# Mutating an antibody Fv against the ATP synthase epsilon chain

The starting design is an antibody Fv whose loops rest mainly on the beta strands of a bacterial ATP synthase epsilon chain. All structures and binding effects described here are computed predictions, not laboratory measurements.

Target sequence: MAEMTVDVISPEKPLYSGKATAVTARAWDGELGIKPGHAPMLTRLGTGEVRIQSGGETMRFAVQSGFLEVADNHVVILSEKAVAVEEAQWVKAADIEAVIKQLAETTDVARREELEQTLSWMRACEKLQAHVKK

Starting design: VH: QVQLVQSGAEVKKPGSSVKVSCKASGGNFNSFTINWVRQAPGQGLEWMGGIIPLYDTTNYAQKFQGRVTITADKSTSTAYMELSSLRSEDTAVYYCARGDRLTQKYRFAMDVWGQGTTVTVSS VL: QSVLTQPPSASGTPGQRVTISCSGSSSKSGNIGINWYQQLPGTAPKLLIYDNNKRPSGVPDRFSGSKSGTSASLAISGLQSEDEADYYCAALDISSLEFVFGGGIKLTVL

A model of the two together, with the target as the first chain:
């Protein structure tokens, strides 16, 4: 089975370093899939899930902002904010509702953009957590 | 062993342009990121911009946006930095330096530096 | 854009351990892989530390790096006269993919 090497890197620590048969990520303009032999590419990431398939397992991460590079069967995901599903802080509905309320009360453009990014991150974490049943 | 050899010193007049070359030998040029860093006399290091030759993707420091152009020629393993509308404040030593995206050790570092190119801007 | 701040100078005597600091005053989460560069008079910079605390081949182990939050340190143990140089911290700002250098610190060995 053809494989790639994959690194997921954040400012605090590397979150993944290993082999993969497929990587799925949320690019700026949609979802993309990367398999061995993928053409060289550098793209900006949006907020969403990254999935890494290796050895019949799927590892899942939430990623906000950053870049994805693929070249020579090596994928690097460089992200300002990333968390593995096993380490994600549990996002409660009340937390999301609180951010929505703040957004409704805020008119400053820059602050609204920050809150929207926070909300987008929380929703990505919420979706990620749906794969982990309590 | 990777080496970066830069073009020679230049004396330029205000308002003109300078183009400095940086030729790499050894290694896999397509795996490099080539960065340009300058240092005015008695001053610190200042990142100007960089290029990933494989993608022909450039990124420029905001201060130099509009005046700097960085290019690469993969067939000769050479990167170029052109700075236009020169002023006396552009008098500096200009370094090229590489990172290596494939070794993972130096993806976010500059582990090999050129010898520097002195550019003097005077009337 | 991230800003890396260094004190302008430091000094020590041979054999002493000195610590050189670097802080990100405006970084929210954006700086990755703090690097340290040594610049001897009249020469190009040389990479001393990459990825916060790792040494390239050929760099003595008396140079060590560390990072805590937005602050980073370079420690030099067993200070030698040859260590008199300018030292720069640097990082990649993920939000822009731009490198940022600190202002540099002149280390004097007395």
């Amino acid at each position: 089975m053809a494989e790639m090497t994959v690194d997921v890197i954040s400012p605090e620590k590397p979150l993944y370093s290993g082999k993969a048969t497929a990587v799925t990520a949320r690019a700026w303009d949609g979802e993309l899939g990367i398999k061995p032999g993928h053409a060289p590419m550098l793209t900006r990431l949006g907020t969403g899930e990254v999935r890494i398939q290796s050895g019949g397992e799927t590892m899942r991460f939430a990623v906000q902002s950053g870049f994805l590079e693929v070249a020579d069967n090596h994928v690097v995901i460089l992200s300002e904010k990333a968390v593995a599903v096993e380490e994600a802080q549990w996002v409660k509905a009340a937390d999301i509702e609180a951010v929505i309320k703040q957004l409704a009360e805020t008119t400053d453009v820059a602050r609204r953009e920050e809150l929207e990014q926070t909300l987008s991150w929380m929703r990505a974490c919420e979706k990620l957590q749906a794969h982990v049943k309590k | 062993q990777v080496q970066l050899v830069q073009s020679g010193a230049e004396v330029k007049k205000p308002g003109s342009s300078v183009k400095v070359s940086c030729k790499a030998s050894g290694g896999n040029f397509n795996s490099f990121t080539i960065n340009w860093v300058r240092q005015a006399p008695g001053q610190g290091l200042e990142w100007m911009g960089g290029i990933i030759p494989l993608y022909d993707t450039t990124n420029y420091a905001q201060k130099f946006q509009g005046r700097v152009t960085i290019t690469a020629d993969k067939s000769t393993s050479t990167a170029y930095m052109e700075l236009s509308s020169l002023r006396s404040e552009d008098t500096a030593v200009y370094y090229c330096a590489r990172g290596d995206r494939l070794t993972q050790k130096y993806r976010f570092a500059m582990d090999v530096w050129g010898q520097g190119t002195t550019v003097t801007v005077s009337s | 854009q991230s800003v890396l701040t260094q004190p302008p100078s430091a000094s020590g005597t041979p054999g002493q351990r000195v610590t050189i600091s670097c802080s990100g005053s405006s970084s929210k989460s954006g700086n990755i892989g703090i690097n340290w560069y040594q610049q001897l008079p009249g020469t190009a910079p040389k990479l001393l530390i990459y990825d916060n605390n790792k040494r390239p081949s050929g760099v003595p182990d008396r140079f060590s790096g560390s990072k805590s939050g937005t602050s980073a340190s370079l420690a030099i143990s067993g200070l030698q006269s040859e260590d008199e140089a300018d030292y720069y911290c640097a990082a990649l700002d993920i939000s822009s993919l731009e490198f940022v250098f600190g202002g540099g610190i002149k280390l004097t060995v007395l």

The prefixes H: and L: mark the binder's heavy and light chains, each numbered sequentially, and unprefixed residues belong to the target.

In CDR-H2, H:Leu54 and H:Tyr55 lie against Pro40, with the tyrosine extending to Glu69. In CDR-H3, H:Arg101 and H:Arg107 form salt bridges with Glu69, while H:Phe108 covers Ile9 and Leu78. From the light chain, L:Ile32 and L:Ile94 meet Pro11, L:Leu97 rests on Phe67, and L:Ser95 makes a backbone hydrogen bond to Arg44.

## L:Ile32 to Leu

L:Ile32 in CDR-L1 lies against Ile9, Ser10 and Pro11. Can its isomer leucine take its place?

The calculation strongly disfavors this candidate, so the start remains the parent sequence, the design that receives the next mutation. No reliable pose emerges. Leucine branches farther from the backbone than isoleucine, which may not suit this loop.

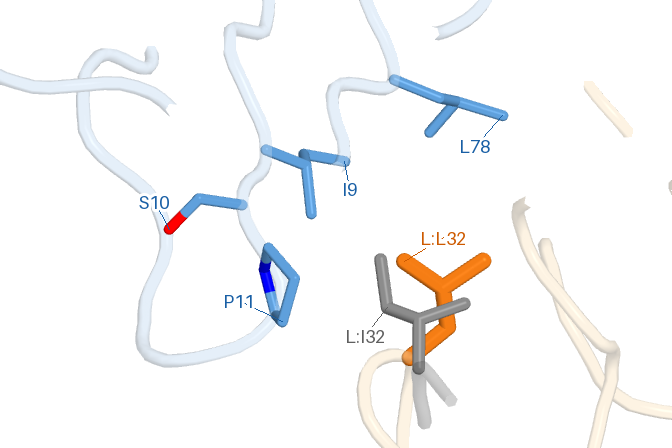
L:Ile32 to Leu, with the old side chain in gray, the new one in orange, and target Ile9, Ser10, Pro11 and Leu78 in blue. Only one of the repeated predictions is pictured each time, with dashes for its possible hydrogen bonds; the text goes by what most predictions agree on, which may be fewer bonds.

## L:Asn31 to Leu

L:Asn31, also in CDR-L1, only grazes Pro11. What follows when its polar amide gives way to leucine?

The mutation is favored by the calculation and enters the parent sequence. Leucine has the same faint contact with Pro11, so the contacts do not explain the gain.

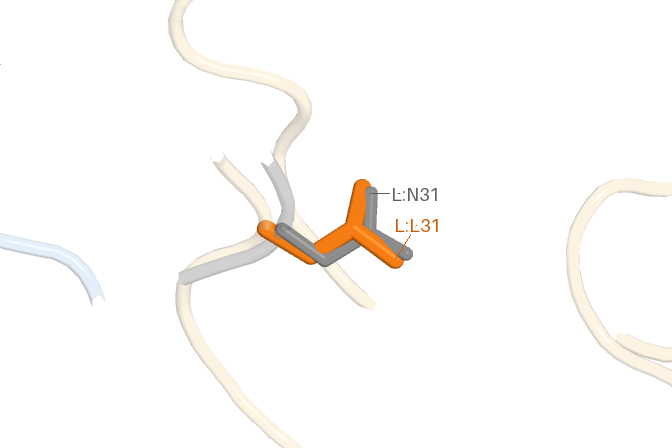
L:Asn31 to Leu, with no target residue near enough to draw.

## L:Ile94 to Met

L:Ile94 in CDR-L3 nestles among Pro11, Leu78, Ser79 and Glu80. How does a longer, unbranched methionine fare?

It is heavily disfavored, and isoleucine stays. The binder can no longer be placed with confidence. A compact, branched side chain probably fills this spot better than a flexible one.

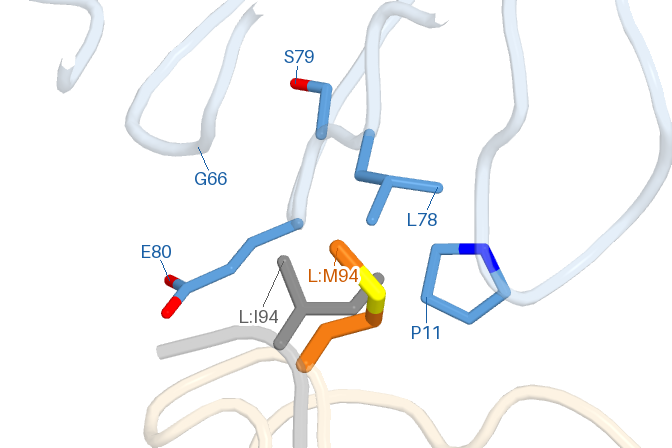
L:Ile94 to Met among target Pro11, Gly66, Leu78, Ser79 and Glu80.

## L:Leu97 to Phe

L:Leu97 in CDR-L3 leans on Phe67. What happens when phenylalanine offers that ring an aromatic partner?

The calculation disfavors the candidate by a wide margin, leaving the parent sequence unchanged. There is no dependable pose to inspect, but the rigid ring may be too bulky for the space leucine occupies.

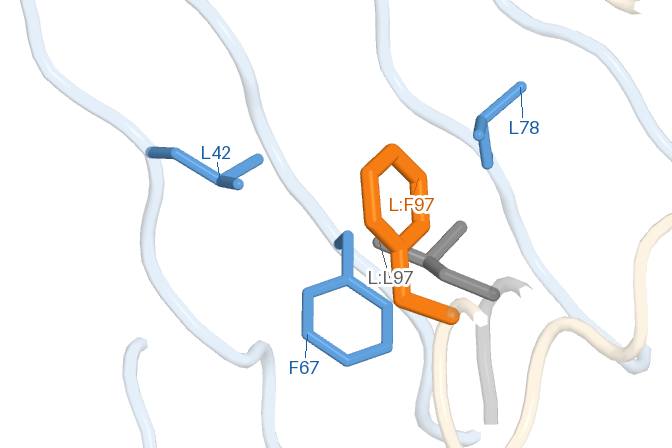
L:Leu97 to Phe near target Leu42, Phe67 and Leu78.

## H:Thr57 to Trp

H:Thr57 in CDR-H2 scarcely reaches Leu42. What does the much larger tryptophan do here?

The calculation favors it, and it is carried forward. The indole settles against Leu42, and L:Leu97 gains contact with the same residue. The likely benefit is burial of a hydrophobic side chain that threonine is too short to cover.

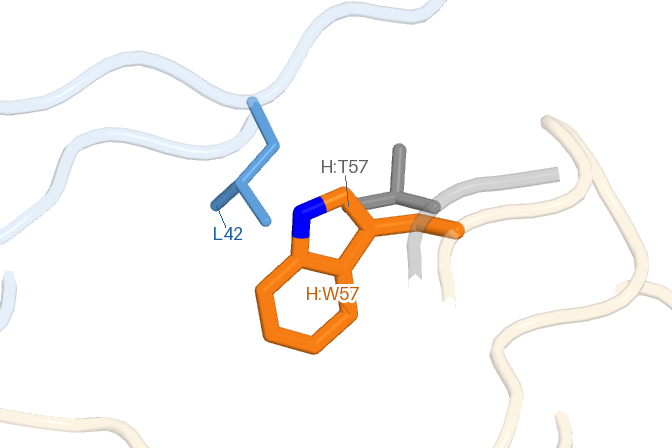
H:Thr57 to Trp beside target Leu42.

## H:Arg101 to Leu

H:Arg101 in CDR-H3 lies against Glu69 and forms a salt bridge with it. How does uncharged leucine compare?

The two come out about level, and the parent sequence keeps arginine. Leucine only brushes Glu69, but H:Arg107, paired with Asp7 in the current parent sequence, switches to Glu69. L:Ser95 also adds a backbone hydrogen bond to Glu80. These shifts may offset the lost bridge.

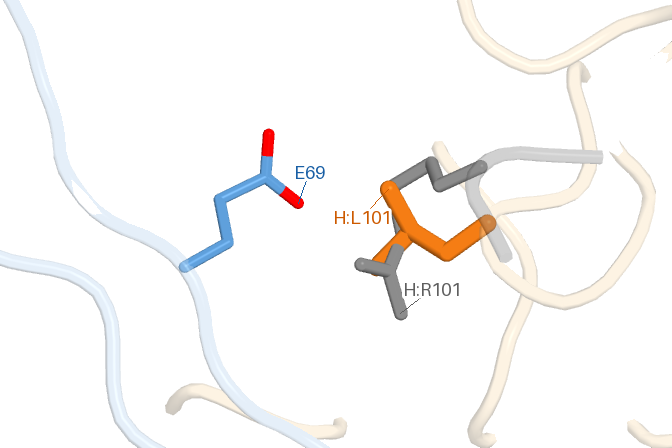
H:Arg101 to Leu beside target Glu69.

## L:Ser29 to Thr

L:Ser29 in CDR-L1 has no lasting contact with the target. Does the extra methyl group of threonine matter?

The mutation is strongly disfavored and is dropped. The predicted pose becomes unreliable, and no direct contact accounts for this. Branching next to the backbone may disturb the loop's shape at this position.

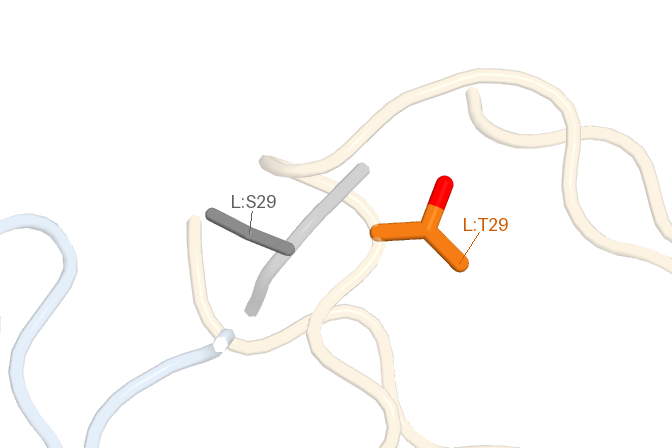
L:Ser29 to Thr, with the old binder overlaid on the new pose and no target residue close enough to show.

## H:Thr33 to Ser

H:Thr33 in CDR-H1 makes no consistent target contact. What comes of trimming it to serine?

Serine is favored by the calculation and joins the parent sequence. It also stays clear of the target, but H:Trp57 now reaches Phe67. Removing the methyl group may give nearby side chains room to settle.

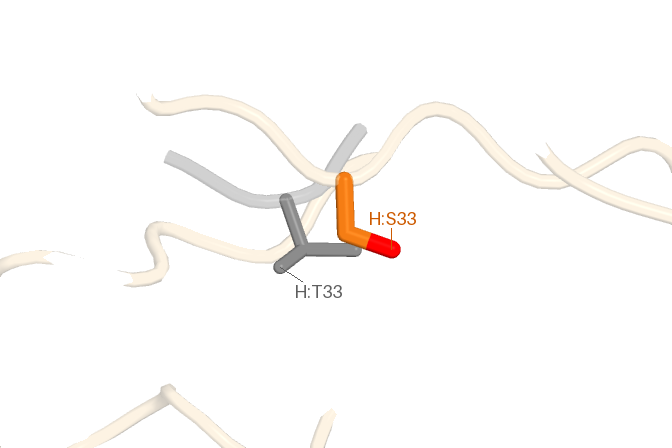
H:Thr33 to Ser, with no target residue within drawing range.

## L:Ser96 to Arg

L:Ser96 in CDR-L3 just skims Phe67. How is a long, positively charged arginine received?

The calculation shows no real preference, so serine remains. Arginine makes only glancing contact with Arg44 and Phe67, while L:Ile32 picks up Leu78. This side chain seems too peripheral to contribute much.

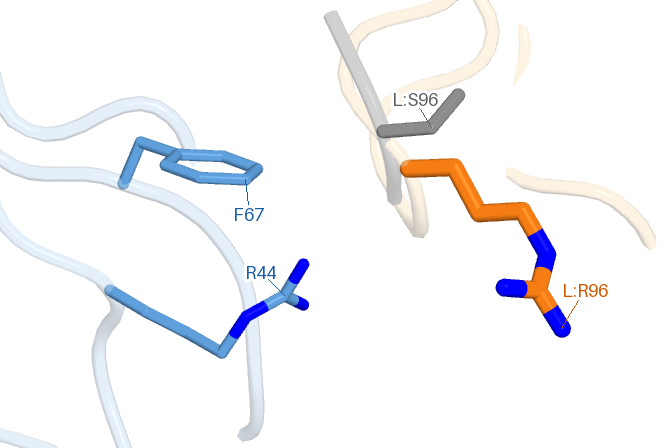
L:Ser96 to Arg near target Arg44 and Phe67.

## H:Leu102 to His

H:Leu102 in CDR-H3 lightly touches Ala71 and Asp72. What is the effect of histidine, which can form hydrogen bonds?

This candidate is disfavored and set aside. Histidine does hydrogen-bond to Asp72, and H:Gln104 gains packing and a hydrogen bond with His74. However, H:Trp57 loses Phe67 and L:Leu97 loses Leu42. The new polar contacts, which must compete with water, probably do not repay the lost hydrophobic packing.

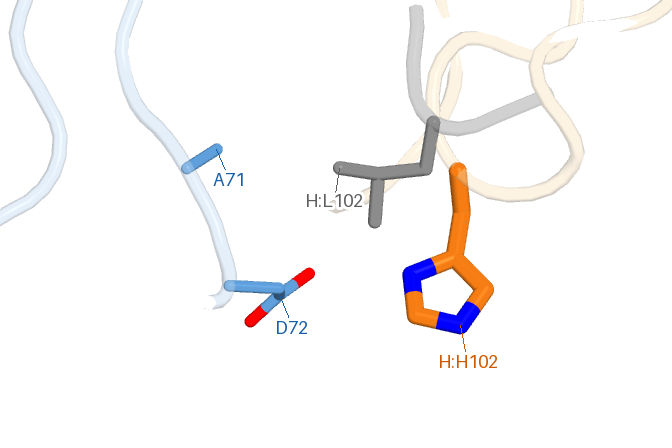
H:Leu102 to His beside target Ala71 and Asp72.

## H:Tyr55 to Met

H:Tyr55 in CDR-H2 spans Pro40, Met41, Leu42 and Glu69, and hydrogen-bonds to that glutamate. Can methionine do the same job?

The calculation disfavors it, and tyrosine is retained. Methionine touches the same residues but lacks the hydrogen bond. H:Trp57 also slips off Phe67, although L:Ser95 gains a backbone hydrogen bond to Glu80. Tyrosine's flat ring, its hydroxyl or both appear to matter.

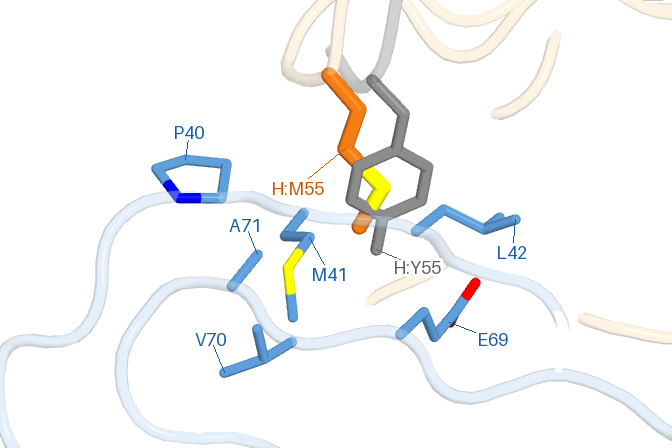
H:Tyr55 to Met among target Pro40, Met41, Leu42, Glu69, Val70 and Ala71.

## L:Ser96 to Leu

L:Ser96 in CDR-L3 sits at the fringe of Phe67. How does hydrophobic leucine fare beside that ring?

It is neither favored nor disfavored, and the parent sequence stands. Leucine finds no persistent target contact. With serine, arginine and leucine all performing alike, this side chain probably contributes little to the interface.

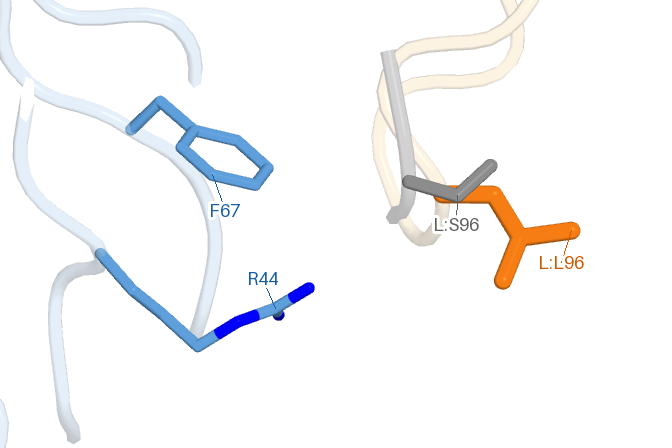
L:Ser96 to Leu near target Arg44 and Phe67.

## H:Arg101 to Leu, alongside H:Ser33

H:Arg101 still forms its salt bridge with Glu69. What does leucine do now that the parent sequence carries H:Ser33?

Again the calculation is essentially indifferent, and arginine stays. Leucine now rests against Glu69, while H:Leu102 gains a backbone hydrogen bond to Glu69 and packing with Glu69 and Val76. Meanwhile H:Trp57 loses Phe67 and H:Phe108 loses Ile9. Gains and losses seem to cancel, and both tests suggest that neighbors can compensate for this salt bridge.

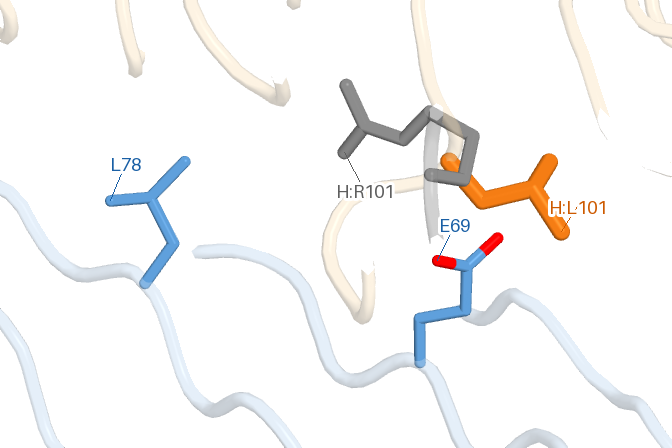
H:Arg101 to Leu with target Glu69 and Leu78.

## H:Trp57 to Thr

H:Trp57 in CDR-H2 now covers both Leu42 and Phe67. What happens if it returns to threonine?

The reversal is sharply disfavored, so tryptophan is kept. Threonine hardly reaches Leu42 and misses Phe67. Together with the forward mutation, this suggests that covering the hydrophobic patch matters for predicted binding.

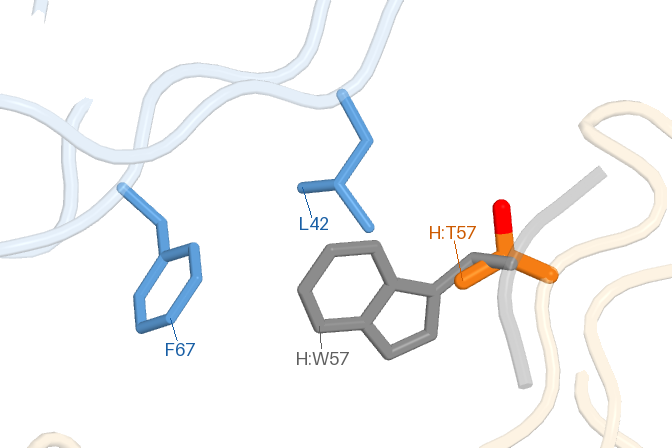
H:Trp57 to Thr beside target Leu42 and Phe67.

## H:Gly99 to Asp, L:Ile32 to Thr and L:Glu98 to Ser

H:Gly99 in CDR-H3 and L:Glu98 in CDR-L3 have no regular target contact, and L:Ile32 in CDR-L1 now only grazes Ile9 and Ser10. How does a candidate with H:Asp99, L:Ser98 and L:Thr32 compare?

The calculation favors the combination, and all three mutations are adopted. L:Thr32 sits against Leu78, while the other two still have no sustained target contact. Threonine keeps the branching next to the backbone that leucine lacks, which may explain why it is accommodated. None of the three is tested alone, so the gain cannot be assigned to any one.

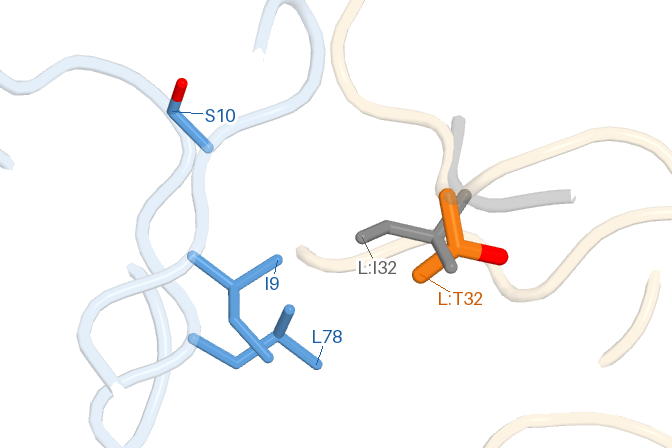
L:Ile32 to Thr near target Ile9, Ser10 and Leu78.

## The resulting design

This last candidate is the best overall, strongly favored over the start and with a confidently predicted interface. It differs from the start by H:Ser33, H:Trp57, H:Asp99, L:Leu31, L:Thr32 and L:Ser98.

Final sequence: VH: QVQLVQSGAEVKKPGSSVKVSCKASGGNFNSFSINWVRQAPGQGLEWMGGIIPLYDWTNYAQKFQGRVTITADKSTSTAYMELSSLRSEDTAVYYCARDDRLTQKYRFAMDVWGQGTTVTVSS VL: QSVLTQPPSASGTPGQRVTISCSGSSSKSGLTGINWYQQLPGTAPKLLIYDNNKRPSGVPDRFSGSKSGTSASLAISGLQSEDEADYYCAALDISSLSFVFGGGIKLTVL

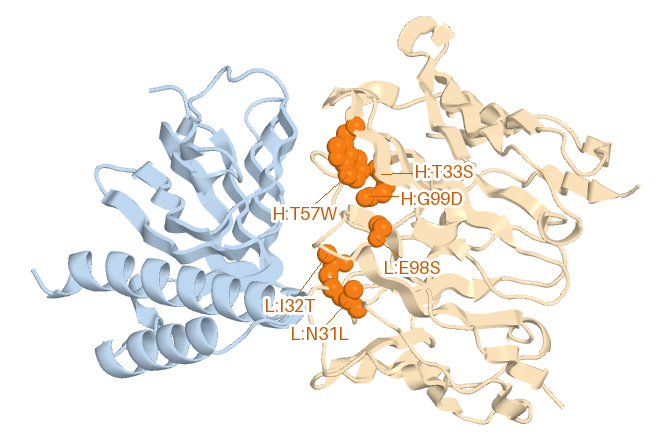
The whole final complex, with the target in pale blue, the binder in pale orange and the side chains that differ from the start as orange spheres.

## What this target wants from a binder

The predictions favor closely fitted cover over the target's hydrophobic residues. In CDR-H2 that means aromatic side chains: H:Tyr55 across Pro40, Met41 and Leu42, and H:Trp57 on Leu42. In CDR-L3 it means branched aliphatic ones: L:Ile94 against Pro11 and Leu78, and L:Leu97 on Leu42 and Phe67. H:Leu54, H:Phe108 and the backbone hydrogen bond from L:Ser95 to Arg44 appear in both the starting and final interfaces, though none is tested by mutation.

The target's Glu69 and Asp7 pair with H:Arg101 and H:Arg107 in the final model, yet leucine does about as well as H:Arg101. L:Ser96 is similarly tolerant. The calculation prefers small serines at H:Ser33 and L:Ser29, despite their lack of steady contact, and seems to prefer a beta-branched residue where L:Thr32 sits.

The predictions argue against shrinking H:Trp57, putting methionine in place of H:Tyr55 or L:Ile94, enlarging L:Leu97 to phenylalanine, or trading hydrophobic packing for hydrogen bonds by replacing H:Leu102 with histidine. On this surface, they favor the particular shape of a side chain over hydrophobicity alone.